# Reading a Nanobody Interface on Hydroxymethylglutaryl-CoA Reductase

## The two chains and the site

The target is hydroxymethylglutaryl-CoA reductase from Chloroflexota, possibly a single domain of it. This enzyme family is best known for interconverting HMG-CoA and mevalonate. The binder is a nanobody, numbered here sequentially along the chain shown.

Target sequence: MKIPGFILKRLYVKSSLRRVPGGFQFQLRNSLGSGYAKRVLPLKIDAFTVLPGKTSFEVDGKSTNFEDVDESTPFTLGMNKTTTIRCEYNDLSSGLHTIEMSFEVAGLGILSFNFSDFIE

Starting binder sequence: EVQLVESGGGLVQAGGSLRLSCAASGRTSSINSMGWFRQAPGKERTFVARIFLRVGIAYYADSVKGRFTISRDNAKNTVYLQMNSLKPEDTAIYYCAASARNIFSEDFDYWGQGTQVTVSS

In silico complex, binder last:
């Protein structure tokens, strides 16, 4: 039984979607329990797929590109850690946007969730 | 090294209610979630409900949504399954389970012995 997307949606830190030099970022914070995935798929923004290598995550000052995630360097969401997702995408208009994150979990396949938030 | 003990099963008429309990003991600090599964005679064990212990958030199989409620008492290391509007199709052995691993996995690490729930028409 795959964990539902509405549970995974709670990872998103409300109001964390904001512009940064070169693109935008948002944050995840995990209070569910430790989790890991062997791949992180490209983000979708309003159903548009962002190219591989344009997205990274940062935890405790260490940044990792999505394309570098594998079984030996998994995507890990530690308890009560804030993970910042940075995306090199400059054409995000002001207003409401929907972002989809997808993970590949060994033995389970793809888990996905989305969230919607405003960006100025 | 985690033990799970279910209680509260029994015989009940259709439309009735039961409350199951599952007490966890041993090295419980590593458990991130607990849940309920059920197995009807001659069928595979199926998911019923899961609760994440730290945050108290839960989700359910579609067949029980709106009728069953999972809850927790972290001070007692116990979870409950309140079963309302019971149907003969709910007749099964109900198993408590606990997970201490990757929350994204479907695997549960610890299992109870089960408690029988029988719903008569």
């Amino acid at each position: 039984m795959k964990i539902p997307g509405f549970i995974l949606k709670r990872l998103y830190v409300k109001s964390s979607l904001r512009r940064v030099p070169g693109g935008f970022q948002f944050q995840l914070r995990n209070s569910l329990g430790s989790g890991y995935a062997k791949r992180v798929l490209p983000l979708k923004i309003d159903a548009f797929t962002v190219l591989p290598g344009k997205t990274s995550f940062e935890v405790d000052g260490k940044s990792t590109n999505f394309e570098d995630v594998d079984e030996s360097t998994p995507f890990t969401l530690g308890m009560n850690k804030t993970t910042t997702i940075r995306c090199e995408y400059n054409d995000l208009s002001s207003g409401l946007h929907t972002i989809e994150m997808s993970f590949e979990v060994a033995g389970l396949g793809i888990l996905s969730f989305n969230f919607s938030d405003f960006i100025e | 090294e985690v033990q799970l003990v279910e209680s509260g099963g029994g015989l009940v008429q259709a439309g009735g209610s039961l409350r199951l309990s599952c007490a966890a003991s041993g090295r419980t600090s590593s458990i991130n979630s607990m849940g309920w599964f059920r197995q009807a005679p001659g069928k595979e064990r199926t998911f019923v409900a899961r609760i994440f212990l730290r945050v108290g958030i839960a989700y359910y199989a579609d067949s029980v949504k709106g009728r069953f409620t999972i809850s927790r008492d972290n001070a007692k290391n116990t979870v409950y399954l309140q079963m309302n509007s019971l149907k003969p199709e709910d007749t099964a052995i109900y198993y408590c389970a606990a997970s201490a691993r990757n929350i994204f996995s479907e695997d549960f690490d610890y299992w109870g012995q089960g408690t029988q729930v029988t719903v008569s028409s």

Every structure and every binding outcome below is computed by a model, and none is measured at the bench.

The modelled site on the target is largely greasy. It combines the N-terminal loop (Met1 to Pro4), a helix carrying Phe6, Ile7, Leu8, Arg10 and Leu11, a loop from Ser31 to Ser34, and strand residues including Tyr36, Leu77, Phe103, Val105, Leu108 and Leu111.

The binder meets it mainly with two loops. In CDR2, Phe52 packs against the target's Ile3, Ile7 and Leu32, Arg54 against Met79, Val55 against Ser31, Ile57 against Ile7 and Arg10, and Tyr59 against Ile3, Pro4, Phe6 and Ile7. In CDR3, Asn102 and Ile103 line up along Leu32 to Tyr36, Phe104 sits among Leu8, Tyr36, Leu77 and Leu111, and Glu106 lies by Met1 and Leu108. Framework residue Phe47 also touches Met1.

In each step below, mutations are made in the reference, meaning the best design so far, and the result is compared with it.

## CDR3 beside Met1 and Leu108

Step 1. Is E106F, a mutation near the end of the binder's CDR3, bad news for binding?

Prediction: Yes, binding suffers badly, and the reference stays as it is. Glu106 rests against the target's Met1 and Leu108. With Phe106 the model finds no trustworthy placement, so there are no new contacts to read. A likely reason is that a bulky, neutral ring replaces a negatively charged side chain.

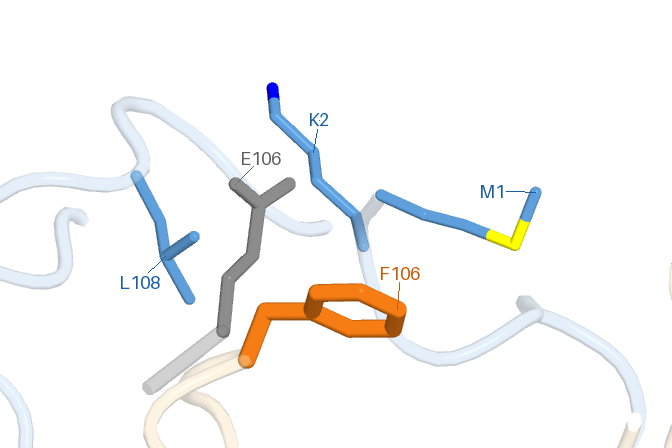
E106F beside the target's Met1, Lys2 and Leu108, with the old side chain in gray, the new one in orange and the target's residues in blue. The close-ups each come from a single predicted structure, whose polar contacts are dashed; the text goes by what most predictions agree on, which may be fewer bonds.

## CDR2 over the loops and the helix

Step 2. Does the pair R54S + I57V, both in CDR2, impair binding of this binder to the target?

Prediction: No, it improves binding clearly, and the double mutant becomes the reference. Arg54 packs on the target's Met79, whereas Ser54 hydrogen-bonds to the backbone of Ser31. Val57 keeps the contacts of Ile57 with Ile7 and Arg10, and nearby Tyr59 lets go of Phe6. The smaller, polar serine may suit this loop, but the two mutations arrive together and the gain cannot be assigned to either.

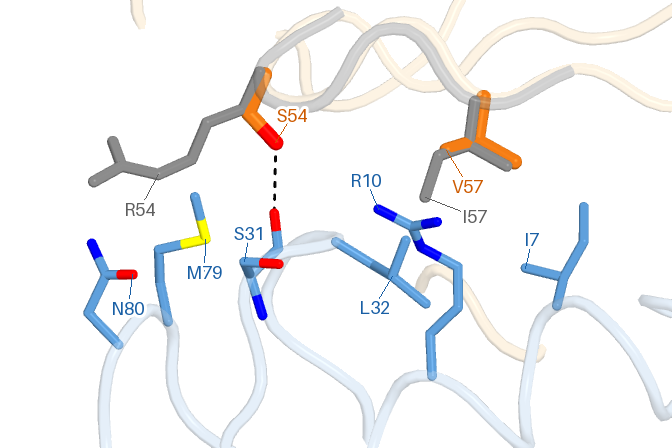
R54S and I57V in CDR2, with the target's Ile7, Arg10, Ser31, Leu32, Met79 and Asn80.

## Where CDR2 and CDR3 share the surface

Step 3. Is complex formation with the target favoured or disfavoured by V55D + F104Y, one mutation in each loop?

Prediction: Strongly disfavoured, so the reference is kept. Val55 packs on the target's Ser31, while Phe104 is surrounded by Leu8, Gly35, Tyr36, Leu77, Phe103, Val105 and Leu111. Neither replacement gets a reliable position. Both add polarity, Asp55 as a charge and Tyr104 as a hydroxyl in greasy surroundings, which may be the trouble. This step cannot say which matters more.

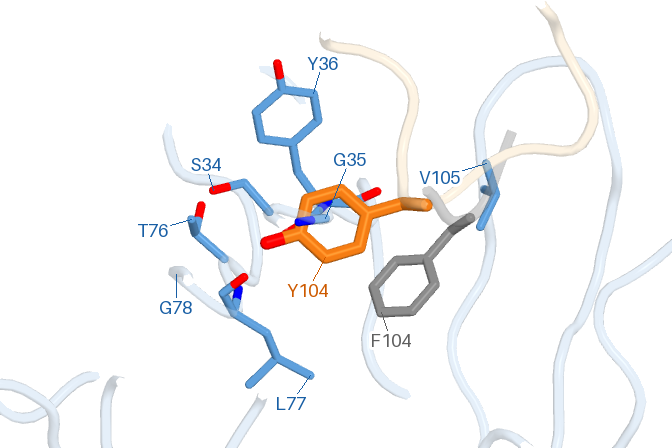
F104Y laid onto the earlier design's pose, with the target's Ser34, Gly35, Tyr36, Thr76, Leu77, Gly78 and Val105.

Step 4. Would the F52I variant, changed in CDR2, be a stronger or a weaker candidate for binding the target?

Prediction: Stronger, it seems, by a clear margin, and it becomes the reference. Phe52 touches the target's Ile3, Ile7 and Leu32; Ile52 keeps only Leu32. Around it, Ser54 adds a hydrogen bond to the backbone of Leu32 and Tyr59 gains contact with Lys2, while Phe104 loses Val105. Perhaps the smaller side chain lets its neighbours settle better, since its own contacts shrink.

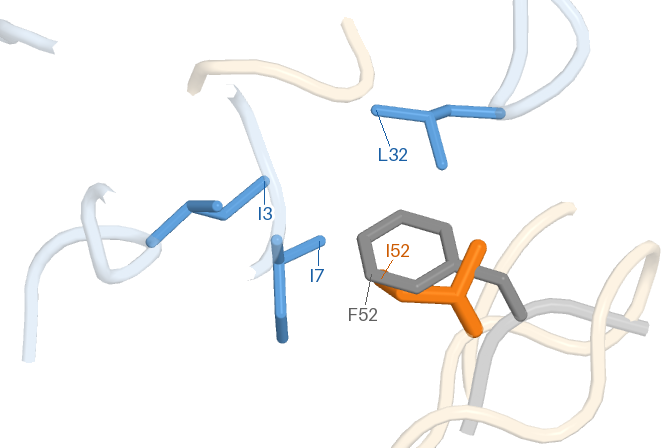
F52I in CDR2, facing the target's Ile3, Ile7 and Leu32.

Step 5. E106F returns, now in the improved reference. Is it bad news for binding this time?

Prediction: Yes, binding again suffers badly, and the mutation is dropped. Glu106 now hydrogen-bonds to the backbone of the target's Met1 and packs on Leu108. Phe106 has no dependable pose. Its side chain is nonpolar and cannot make that hydrogen bond, a plausible part of the loss.

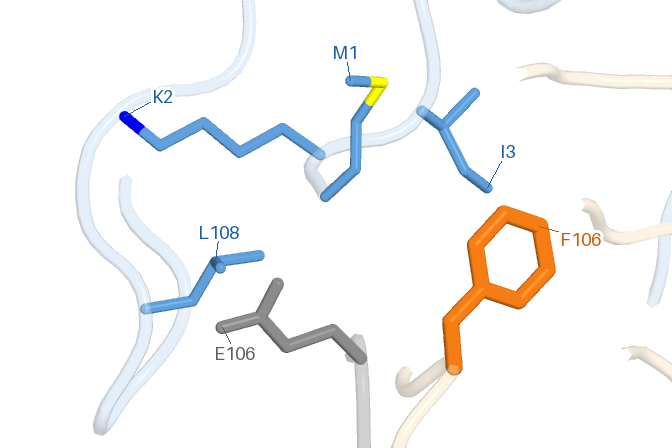
E106F laid onto the earlier design's pose, with the target's Met1, Lys2, Ile3 and Leu108.

## The aromatic anchors, Tyr59 and Phe104

Step 6. Does Y59P, at the end of CDR2, impair binding of this binder to the target?

Prediction: Yes, binding is severely impaired, and the reference stands. Tyr59 packs along the target's Met1, Lys2, Ile3, Pro4 and Ile7 and hydrogen-bonds to the backbone of Met1. The model cannot place Pro59 with confidence. Proline has neither the aromatic ring nor the hydroxyl, so it probably cannot replace either kind of contact.

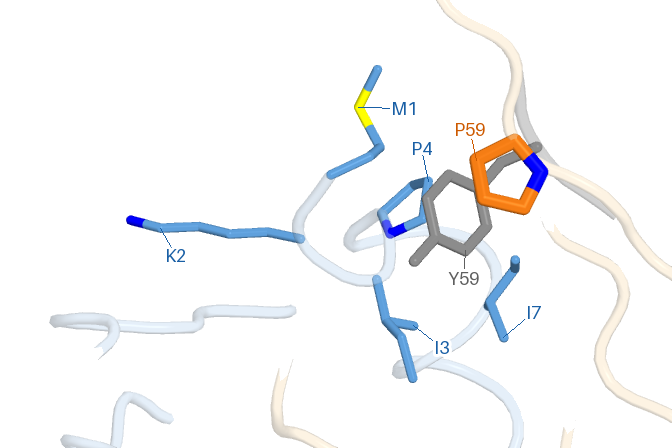
Y59P beside the target's Met1, Lys2, Ile3, Pro4 and Ile7.

Step 7. Is complex formation with the target favoured or disfavoured by F104I in CDR3?

Prediction: Strongly disfavoured, and the reference is unchanged. Phe104 packs on the target's Leu8, Gly35, Tyr36, Leu77, Phe103 and Leu111. Ile104 is also greasy, yet no convincing pose emerges for it. Being hydrophobic appears not to be enough here; the loss of the broad, flat ring is a likely cause.

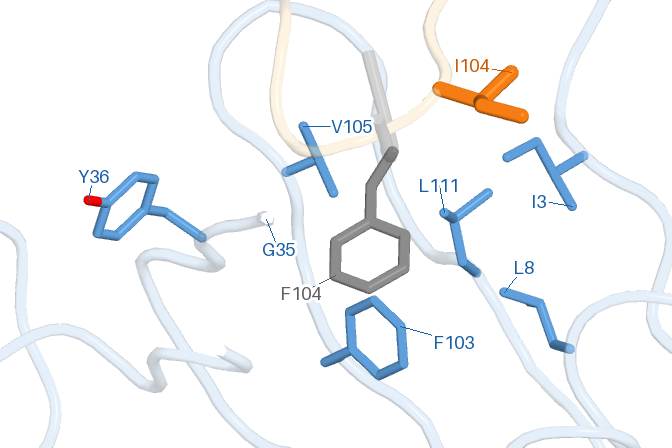
F104I laid onto the earlier design's pose, with the target's Ile3, Leu8, Gly35, Tyr36, Phe103, Val105 and Leu111.

## The edges of CDR2 and CDR3

Step 8. Would the S54R + R101N variant, with one mutation in CDR2 and one in CDR3, be a stronger or a weaker candidate for binding the target?

Prediction: Neither; it seems about equivalent, and the reference is retained. Ser54 gives up its hydrogen bonds to the backbone of the target's Ser31 and Leu32, and Arg54 packs on Met79 instead. Residue 101 only grazes Ser34, before and after. One set of contacts at position 54 may roughly compensate for the other.

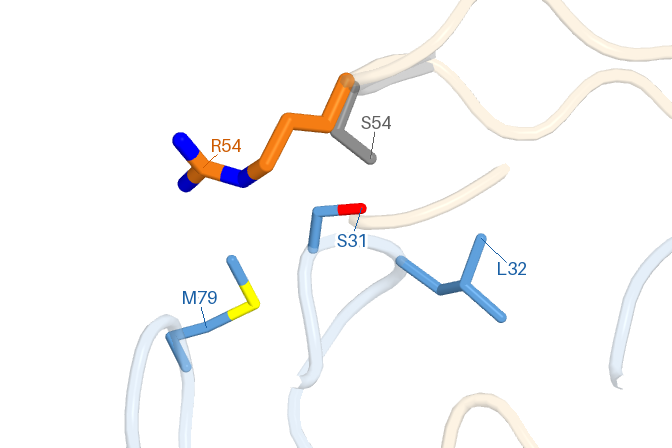
S54R near the target's Ser31, Leu32 and Met79.

Step 9. Is I52W + S54K, a pair within CDR2, bad news for binding?

Prediction: Yes, very bad news, and neither mutation is carried forward. Ile52 packs on the target's Leu32, and Ser54 hydrogen-bonds to the backbone of Ser31 and Leu32. Both new side chains are left without a credible placement. Trp52 is much larger than isoleucine and may not fit, but the pair alone cannot separate its effect from that of Lys54.

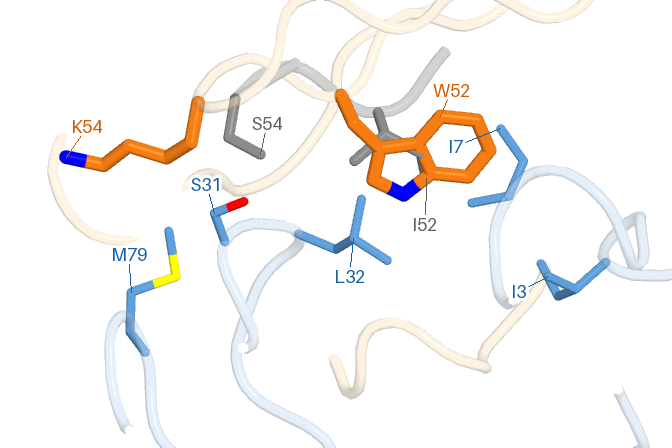
I52W and S54K in CDR2, with the target's Ile3, Ile7, Ser31, Leu32 and Met79.

Step 10. Does V57N + R101N impair binding of this binder to the target?

Prediction: Yes, binding is severely impaired, and the reference remains. Val57 packs on the target's Ile7 and Arg10, while Arg101 makes only marginal contact with Ser34. No sound pose is found for either asparagine. R101N is tolerated alongside S54R in step 8, so suspicion falls on V57N, which puts a polar side chain where a greasy one packs. That remains an inference.

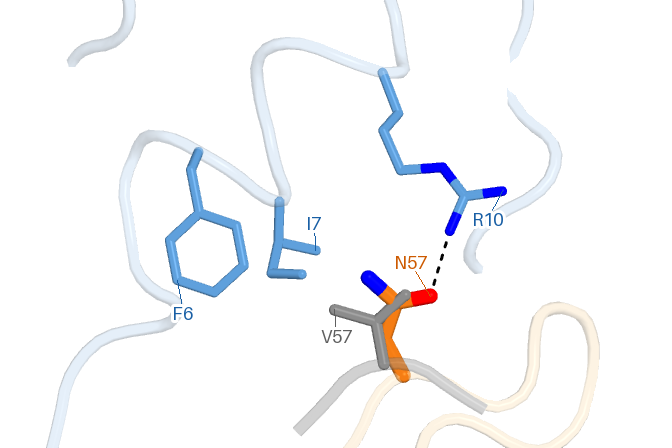
V57N near the target's Phe6, Ile7 and Arg10.

## CDR2 and CDR3 changed together

Step 11. Is complex formation with the target favoured or disfavoured by Y59S + S105R?

Prediction: Strongly disfavoured, so the reference holds. Tyr59 covers the target's Met1 to Pro4 and Ile7, with a hydrogen bond to the backbone of Met1; Ser105 just brushes Val105 and Leu108. Neither new residue is placed reliably. Ser59 keeps a hydroxyl but loses the ring, which may well hurt, though Arg105 could contribute too.

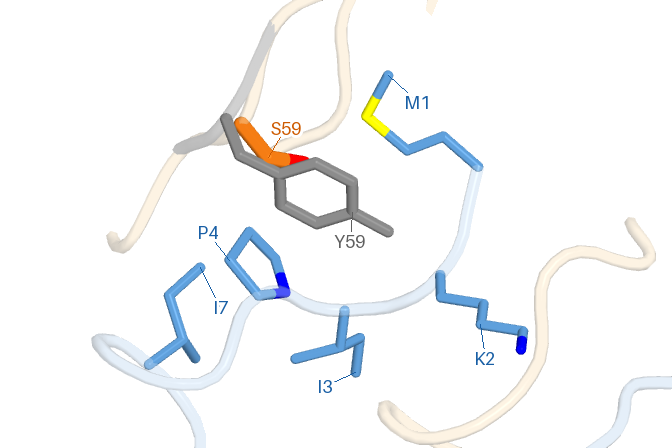
Y59S laid onto the earlier design's pose, with the target's Met1, Lys2, Ile3, Pro4 and Ile7.

Step 12. Would the Y59W + F104M variant be a stronger or a weaker candidate for binding the target?

Prediction: Weaker, it seems, by a clear margin, and the reference is kept. Trp59 preserves every packing contact of Tyr59 but loses the hydrogen bond to the backbone of the target's Met1. Met104 loses Leu8 and Leu77 while gaining Ala37 and Val105. The missing hydrogen bond and the missing ring at 104 are both reasonable suspects, and nothing here separates them.

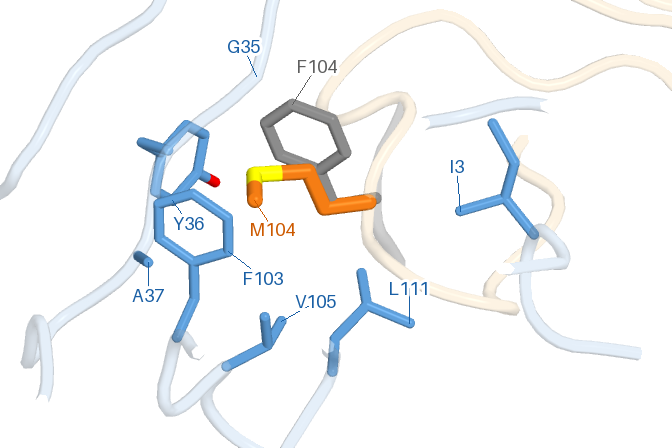
F104M in CDR3, with the target's Ile3, Gly35, Tyr36, Ala37, Phe103, Val105 and Leu111.

Step 13. Is R50I + S54R, again within CDR2, bad news for binding?

Prediction: Yes, binding suffers badly, and the reference does not move. Arg50 has only slight contact with the target's Ile3, and Ser54 holds its two backbone hydrogen bonds. Neither replacement has a trustworthy pose. Because S54R is tolerated with R101N in step 8, R50I is the likelier culprit, but the contacts do not explain why.

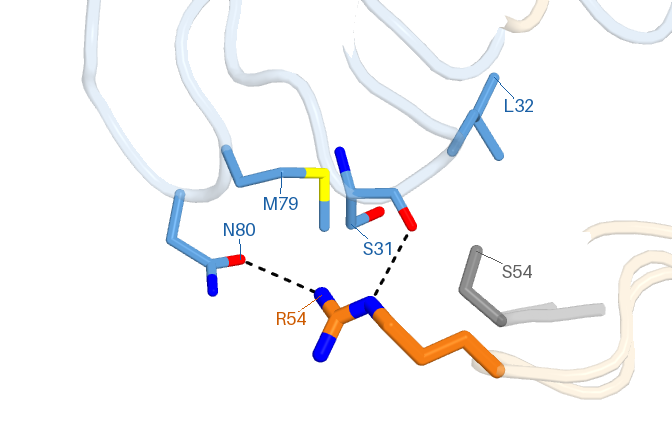
S54R near the target's Ser31, Leu32, Met79 and Asn80.

## Positions 106 and 52 once more

Step 14. Does E106D impair binding of this binder to the target?

Prediction: No, it improves binding clearly, and it joins the reference. Asp106 keeps both the hydrogen bond to the backbone of the target's Met1 and the packing on Leu108. The listed contacts are identical, so they do not explain the gain. The shorter side chain, with the same negative charge, may simply fit better.

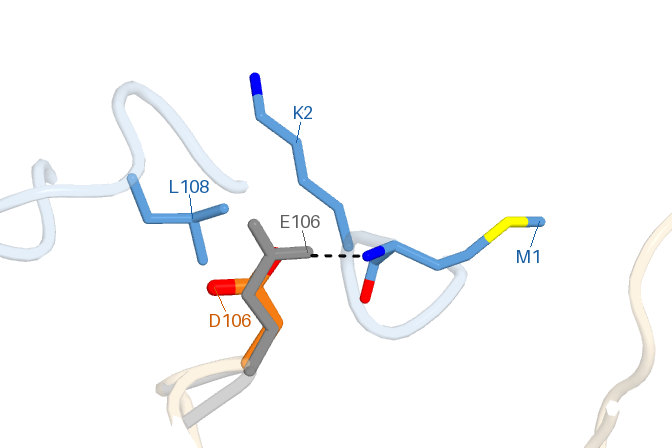
E106D beside the target's Met1, Lys2 and Leu108.

Step 15. Is complex formation with the target favoured or disfavoured by I52W alone?

Prediction: Strongly disfavoured, and the reference stays. Ile52 packs on the target's Leu32, and Trp52 finds no dependable position. With no partner mutation to share the blame, the large side chain itself is the problem in this model, probably through its size.

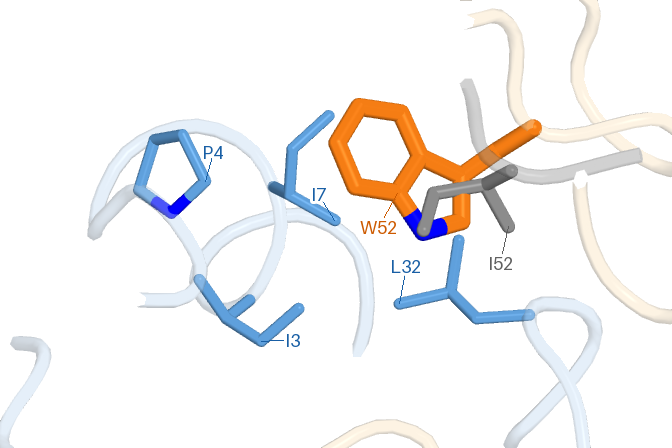
I52W in CDR2, with the target's Ile3, Pro4, Ile7 and Leu32.

## The final design

The best design carries F52I, R54S, I57V and E106D. It is predicted to bind far better than the starting binder, with a confidently modelled interface.

Final binder sequence: EVQLVESGGGLVQAGGSLRLSCAASGRTSSINSMGWFRQAPGKERTFVARIILSVGVAYYADSVKGRFTISRDNAKNTVYLQMNSLKPEDTAIYYCAASARNIFSDDFDYWGQGTQVTVSS

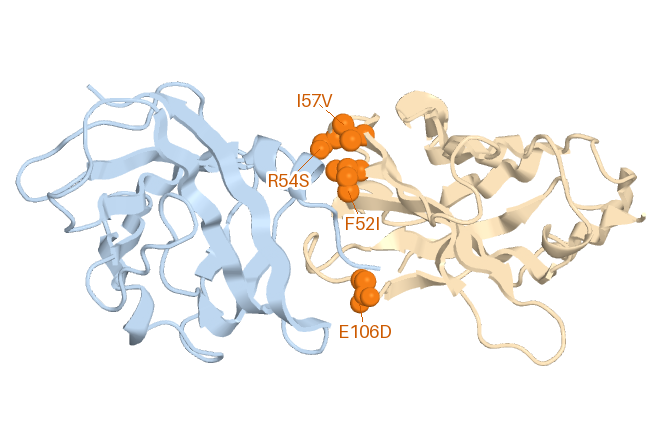
The whole final complex, with the target in pale blue, the binder in pale orange and the side chains that differ from the start as orange spheres.

## What this target wants from a binder

The predictions favor aromatic anchors at two binder positions. Tyr59 covers the target's N-terminal loop and Ile7, and both its ring and its hydrogen bond seem useful: proline fails alone, while serine and tryptophan fail only in combinations. Phe104 fills the greasy patch around Leu8, Tyr36, Leu77 and Phe103. Isoleucine fails there alone; tyrosine and methionine also lose, but with partners.

At position 52 they favor a medium-sized greasy residue against Leu32: isoleucine over phenylalanine, with tryptophan to be avoided. Position 57 appears to want a small greasy side chain by Ile7 and Arg10, and asparagine looks risky. Position 54 is more forgiving, since serine and arginine come out about equal when R101N is present; lysine is never tested by itself.

At position 106 they favor a short acidic side chain near Met1, aspartate over glutamate, and reject phenylalanine in both backgrounds. Val55 is best left greasy, though aspartate's harm there is not isolated. Phe47, Asn102 and Ile103 also contribute contacts in the final model, but no mutation tests them, so keeping them is the cautious choice.